The target is a DUF2383 domain-containing protein from Flavobacterium.

Target sequence: MNIKKSVDVLNNLIASHKDRVIAYQNAKKGFNENDLVQLFNEFEKTSNLFNEDLIFELNKINGATKENTKNHNFIDKIWGNLKMNILIKDKEEILNRLEYSEFEILKVYKNSLTNNTDFIPKKLNQILQQQQILLTNQHDKIKDLGDSMIAKSSMSF

Starting nanobody, numbered sequentially rather than by an antibody scheme: QVQLQESGGGSVQAGGSLTLSCAASGYTYSIIVMGWFRQAPGKENEGVAAILASDGRTTYADSVKGRFTISRDNAKDTVYLRMNSLKPEDTAIYYCASVVRNRRDVTVSQYWGQGTQVTVSS

This is the structural model for those sequences.
């Protein structure tokens, strides 16, 4: 195990999930549909549960959770200014931004699993693989919602 | 760069059939929808048919329902427009169009082919 790399992987994923919680909290403001709000609540809860597991693993190796002022850089890149999130009322645009956010988080998992296989503990590797499977399913749900909405607006004859 | 290549156009007698095809290439992530528009001389573009890439759901203009069928080859990123019971009013340039998710950012972009002529003589 490389302790520095394991701490870096864990802190990166913890920060990503903090950003994901904020993304879904903001996205809900643009929807009145109860089933979509419940879906977004489920995805927010998923990130909080995943962070409990990641923080537990970080503590096992005596890593400190970094307070990272750059957590908002990821959200700013995807959502722009936070005031823009309040002004975004187009559901199609919100779903496109959520899909891109989901894709970027999955890329963090892929890089962590691909680039650090020999450097992180087997238990952590297994946790990340299990989390990646569920996040892929949740990404696919958001993409399907967004694609369906785009297709409907593009196919209005 | 995304490219759409149409083929299958031509001339046919009223009541005849043609099948158009459109192959998409050069996209980096995913196609959302593919479809066909047409423009008759002196008229505006109108939508003809479209198919959702994810589940194959289709939409048709009222003027072609029951006569035209859109389908997709999942393996080749190709859509087909089977046109039956053709009428002189179906004479137009037919354009393939696609909506694609780009992966460099959050954008979704629409692309058009060059068009293929369909002529239906009485």

All structures and binding changes here are computed predictions, not lab measurements.

## Variant 1

Q: Binder Tyr29 hydrogen-bonds to target Glu99 and His139, while binder Ile32 rests against target Asp147 and Ile150. Is Tyr29Leu with Ile32Met predicted to bind more tightly or more loosely than the start?

A: Far more loosely. No reliable bound structure emerges, though leucine's inability to make tyrosine's hydrogen bonds may contribute.

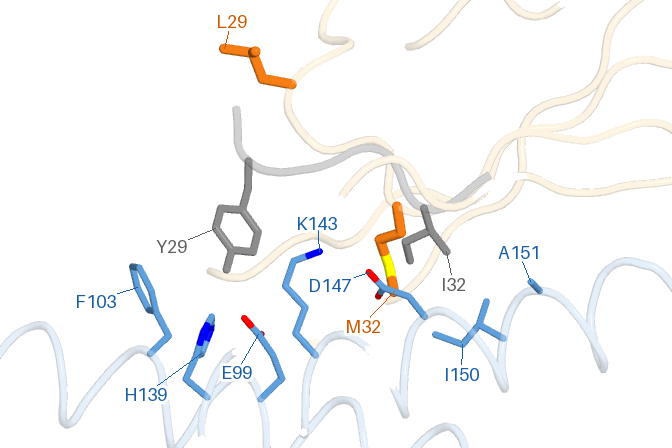
Tyr29Leu and Ile32Met near target Glu99, His139 and Ile150, with old side chains gray, new ones orange and target residues blue. Only one of the repeated predictions is pictured each time, with dashes for its possible hydrogen bonds; the discussion ignores those that don't recur across predictions.

## Variant 2

Q: Binder Ile51 grazes target Met155, and binder Arg101 forms salt bridges with target Glu99 and Asp147. True or false: Ile51Thr with Arg101Phe boosts predicted affinity.

A: False; it falls sharply, and the model cannot place the binder confidently. Phenylalanine is probably a poor partner for two acidic side chains.

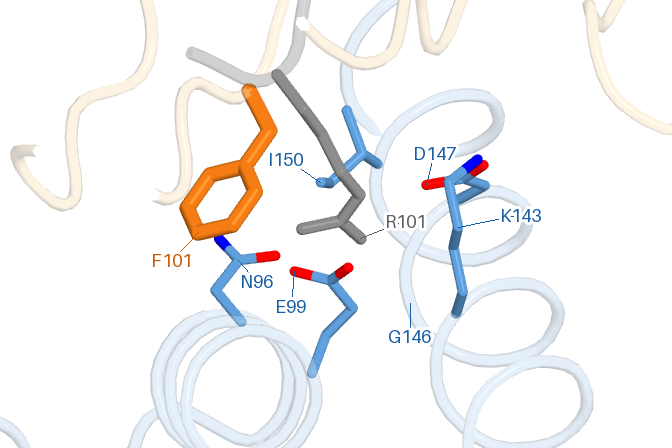
Arg101Phe, overlaid on the earlier pose, near target Asn96, Glu99 and Asp147.

## Variant 3

Q: Binder Ser30 hydrogen-bonds to target Lys143, as binder Arg101 does to target Asn96. Is Ser30Asp with Arg101Asn a tighter or looser binder in the model?

A: Much looser, with no dependable pose. Both replacements for Arg101 remove its positive charge, a plausible cause, although neither is tested alone.

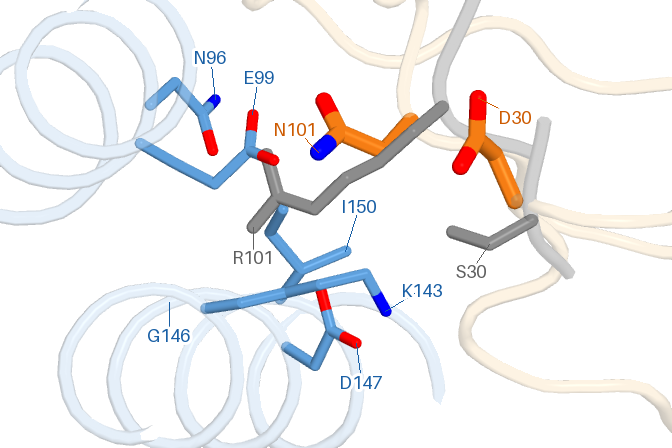
Ser30Asp and Arg101Asn, overlaid on the earlier pose, near target Glu99, Lys143 and Asp147.

## Variant 4

Q: Binder Ile32 touches target Ile150, and binder Arg103 pairs with target Glu99. Does Ile32Leu with Arg103His tighten or loosen predicted binding?

A: It loosens it greatly, leaving the binder's placement uncertain. Histidine, shorter and mostly neutral, may be unable to replace the salt bridge.

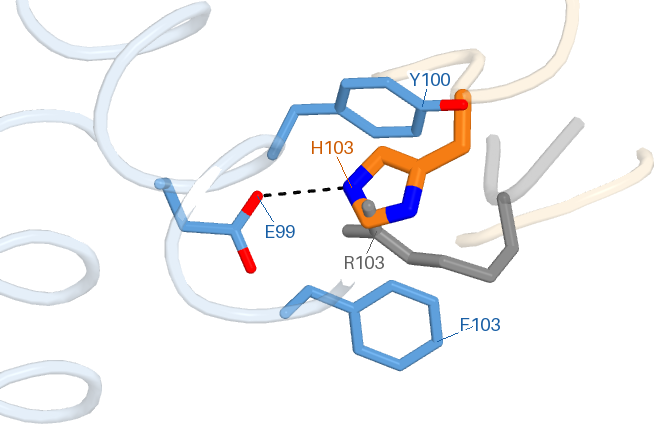
Arg103His beside target Glu99, Tyr100 and Phe103.

## Variant 5

Q: Binder Ala50 contacts target Met155 and Phe157, while binder Leu52 only brushes the neighboring target helix. True or false: Ala50Trp with Leu52Arg raises predicted affinity.

A: True, and this becomes the current lead. Trp50 keeps alanine's contacts and hydrogen-bonds to the backbone of target Ser154. Arg52 gains a salt bridge to target Asp144 and a hydrogen bond to target Ser148. Both larger side chains seem to fill unused space while reaching polar partners.

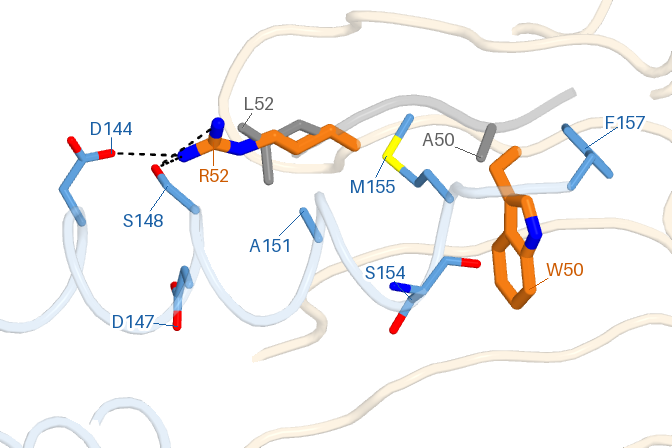
Ala50Trp and Leu52Arg near target Asp144, Ser148, Ser154 and Met155.

## Variant 6

Q: Binder Tyr29 touches target Glu99, His139 and Lys143; binder Ser54 has no stable partner in the current lead. Is Tyr29Asp with Ser54Arg predicted to be tighter or looser?

A: Far looser. Arg54 forms a salt bridge with target Asp144, but Asp29 makes no lasting contact. A short acid probably lacks tyrosine's reach and may be repelled by target Glu99.

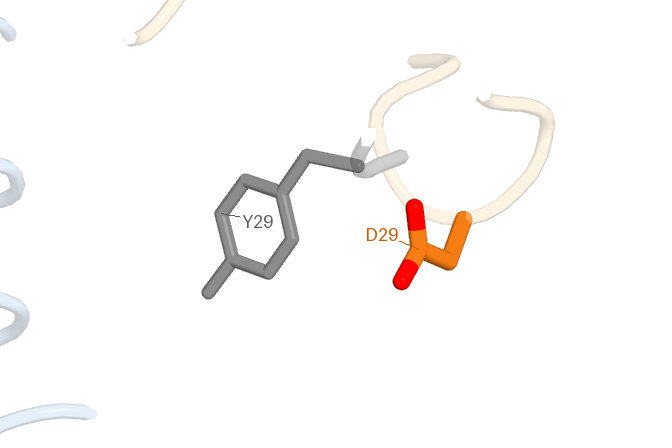
Tyr29Asp, with the old binder overlaid on the new pose.

## Variant 7

Q: Binder Val106 lies against target Arg97 and Tyr100, and binder Val108 against target Ile150. Does Val106Gly with Val108Leu bind more tightly or more loosely in the model?

A: Much more loosely. Gly106's backbone and Leu108 both reach target Asn96, while binder Tyr29 loses its contacts. Glycine gives up valine's packing and may make the loop too flexible.

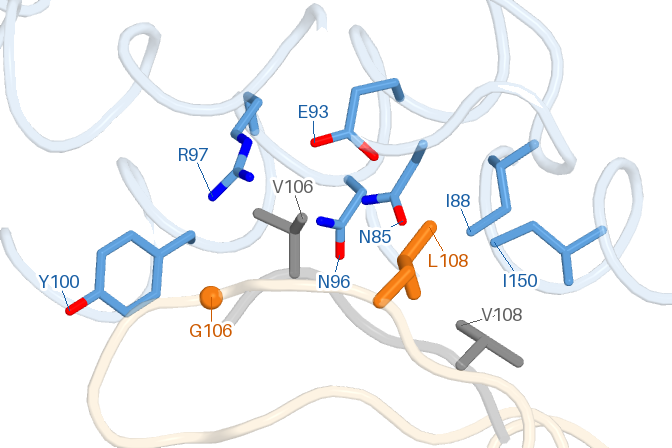
Val106Gly and Val108Leu near target Asn96, Tyr100 and Ile150.

## Variant 8

Q: Binder Tyr29 and Arg103 both engage target Glu99. True or false: Tyr29Asp with Arg103Tyr improves predicted affinity.

A: False; it drops steeply. Tyr103 hydrogen-bonds to target Glu99 and nestles against target Tyr100 and Phe103. Asp29 again finds no steady partner, making it the likelier culprit.

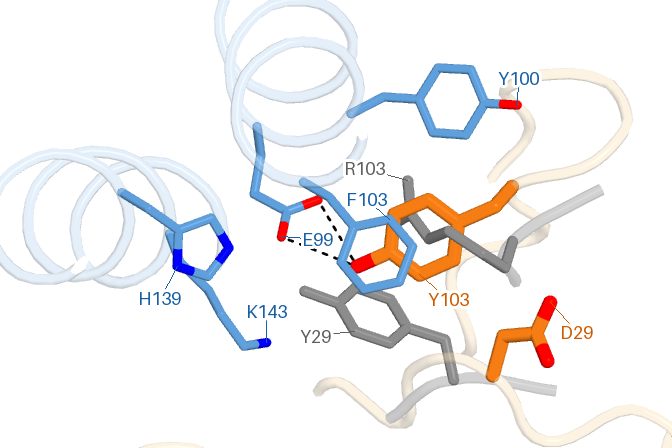
Tyr29Asp and Arg103Tyr near target Glu99, Tyr100, Phe103 and His139.

## Variant 9

Q: Binder Arg103 and Val106 both lean on target Tyr100. Relative to the current lead, is Arg103Tyr with Val106Tyr predicted to be tighter or looser?

A: Tighter, so both substitutions carry forward. Tyr103 hydrogen-bonds to target Glu99, while Tyr106 spans target Ile78 and Tyr100 and hydrogen-bonds to target Glu104. Tyrosine's ring and hydroxyl appear to suit this mix of nonpolar and acidic surface, even though binder Tyr29 loses its contacts.

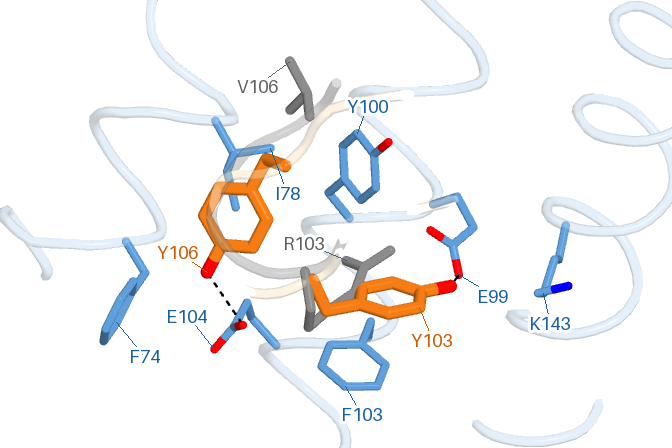
Arg103Tyr and Val106Tyr near target Ile78, Glu99, Tyr100 and Glu104.

## Variant 10

Q: Binder Thr59 hydrogen-bonds to the backbone of target Met155, and binder Tyr106 to the side chain of target Glu104. Does Thr59Met with Tyr106Asn strengthen or weaken predicted binding?

A: It weakens it. Both bonds disappear, as do hydrogen bonds from binder Trp50 and Arg52. Asn106 touches only target Tyr100, probably being too short to cover the patch.

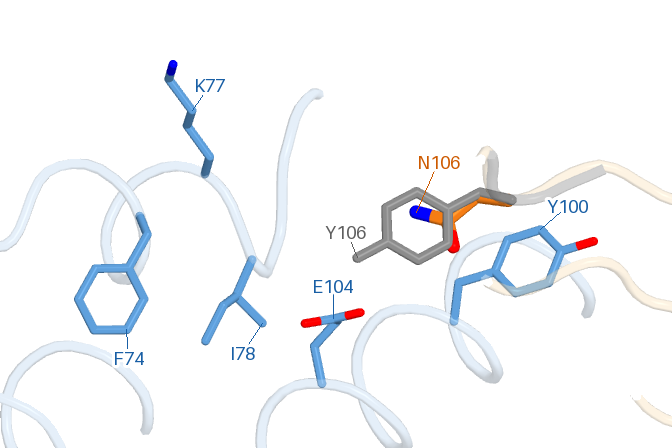
Tyr106Asn near target Ile78, Tyr100 and Glu104.

## Variant 11

Q: Binder Ser54 lacks a steady contact, and binder Val108 sits on target Ile150. True or false: Ser54Arg with Val108Leu increases predicted affinity.

A: False; it decreases greatly. Arg54 pairs with target Asp144, and Leu108 adds contacts with target Ile88 and Asn96. However, the binder shifts, and its Ser30 loses the bond to target Lys143. Leucine's extra bulk may push it out of position.

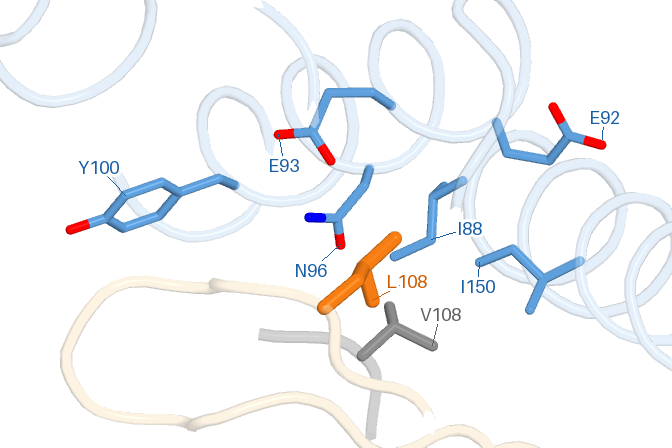
Val108Leu near target Ile88, Asn96 and Ile150.

## Variant 12

Q: Binder Trp50 and Tyr106 hydrogen-bond to target Ser154 and Glu104, respectively. Is Trp50Ala with Tyr106Phe a tighter or looser binder in the model?

A: Far looser. Ala50 still touches target Met155 and Phe157, and Phe106 still meets target Ile78 and Tyr100. Neither side chain can hydrogen-bond, which suggests that packing alone falls short at one or both sites.

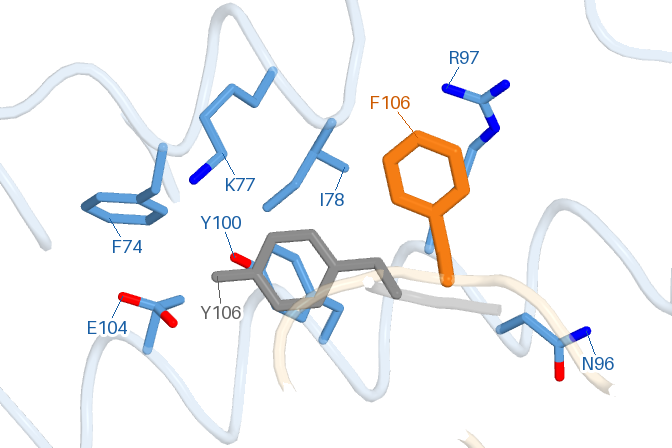
Tyr106Phe near target Lys77, Ile78, Tyr100 and Glu104.

## Variant 13

Q: Neither Ser54 nor Arg104 of the binder holds a steady target contact. Is Ser54Arg with Arg104Glu expected to bind more tightly or more loosely?

A: More tightly, making it the current lead. Arg54 forms a salt bridge with target Asp144, as in variants 6 and 11, hinting that the accompanying substitutions cause those setbacks. Glu104 has no stable partner, so contacts cannot explain any part it plays.

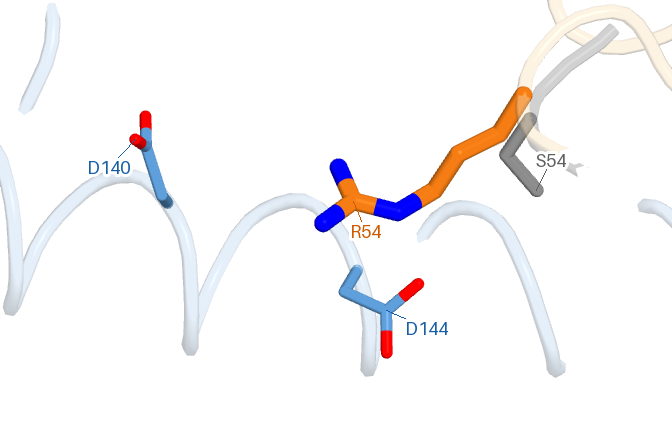
Ser54Arg near target Asp140 and Asp144.

## Variant 14

Q: Binder Ile32 fits against target Asp147, Ile150 and Ala151, and binder Tyr103 against target Glu99, Tyr100 and Phe103. True or false: Ile32Leu with Tyr103Arg boosts predicted affinity.

A: False; it falls sharply. Leu32 keeps only target Ile150, and Arg103 merely skims target Phe103. Since Arg103 engages this patch in earlier leads, leucine's different branching may share the blame.

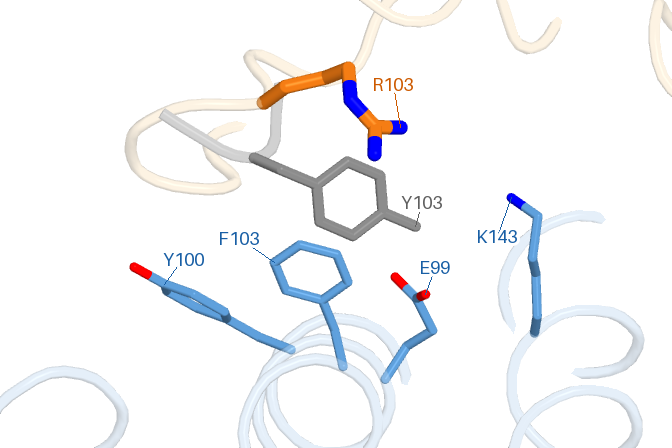
Tyr103Arg near target Glu99, Tyr100 and Phe103.

## Variant 15

Q: Binder Trp50 meets target Ser154, Met155 and Phe157; binder Tyr106 covers target Lys77, Ile78, Tyr100 and Glu104. Is Trp50Ala with Tyr106Val predicted to be tighter or looser than the current lead?

A: Much looser. Both positions lose their hydrogen bonds, and Val106 reaches only target Tyr100. The original residues seem too small and nonpolar to make full use of these sites.

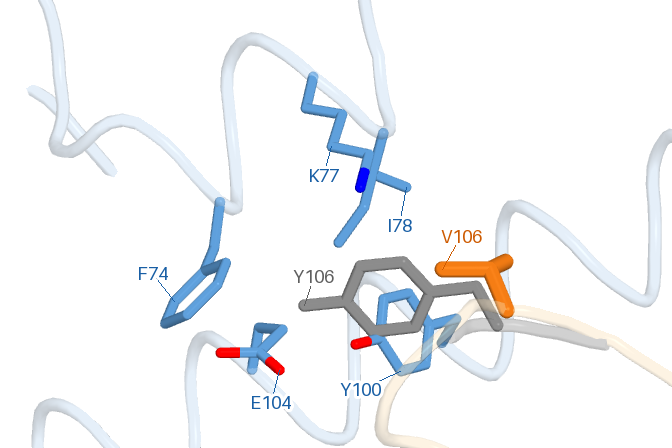
Tyr106Val near target Lys77, Ile78, Tyr100 and Glu104.

## What the target wants

The best design is variant 13, predicted to bind far better than the start. It carries Ala50Trp, Leu52Arg, Ser54Arg, Arg103Tyr, Arg104Glu and Val106Tyr.

Final sequence: QVQLQESGGGSVQAGGSLTLSCAASGYTYSIIVMGWFRQAPGKENEGVAWIRARDGRTTYADSVKGRFTISRDNAKDTVYLRMNSLKPEDTAIYYCASVVRNYEDYTVSQYWGQGTQVTVSS

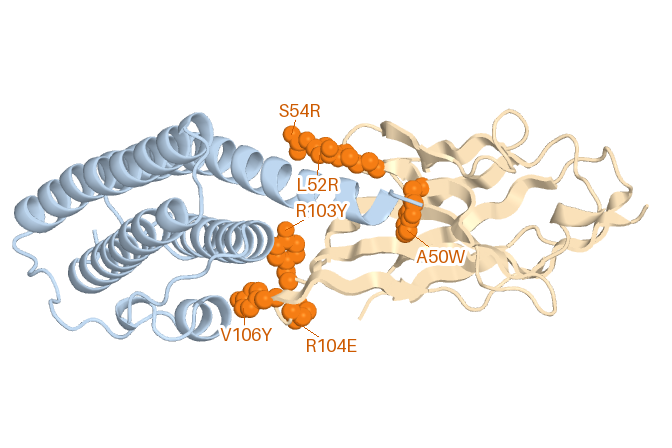
The final complex, with the target pale blue, the binder pale orange and side chains that differ from the start as orange spheres.

The predictions favor aromatic side chains that also donate hydrogen bonds: binder Tyr103 and Tyr106 around target Glu99, Tyr100 and Glu104, and binder Trp50 beside target Ser154 and Met155. They also favor positive charge facing target Asp144 and Asp147, supplied by binder Arg54 and Arg101. Binder Arg52 ends up contributing packing against target Ala151 and Met155.

Around target Ile150, the model prefers the binder's beta-branched Ile32 and Val108. It disfavors variants with leucine at either position, aspartate at binder position 29, or an uncharged replacement for Arg101. Because every substitution is tested in a pair, each individual preference remains an inference.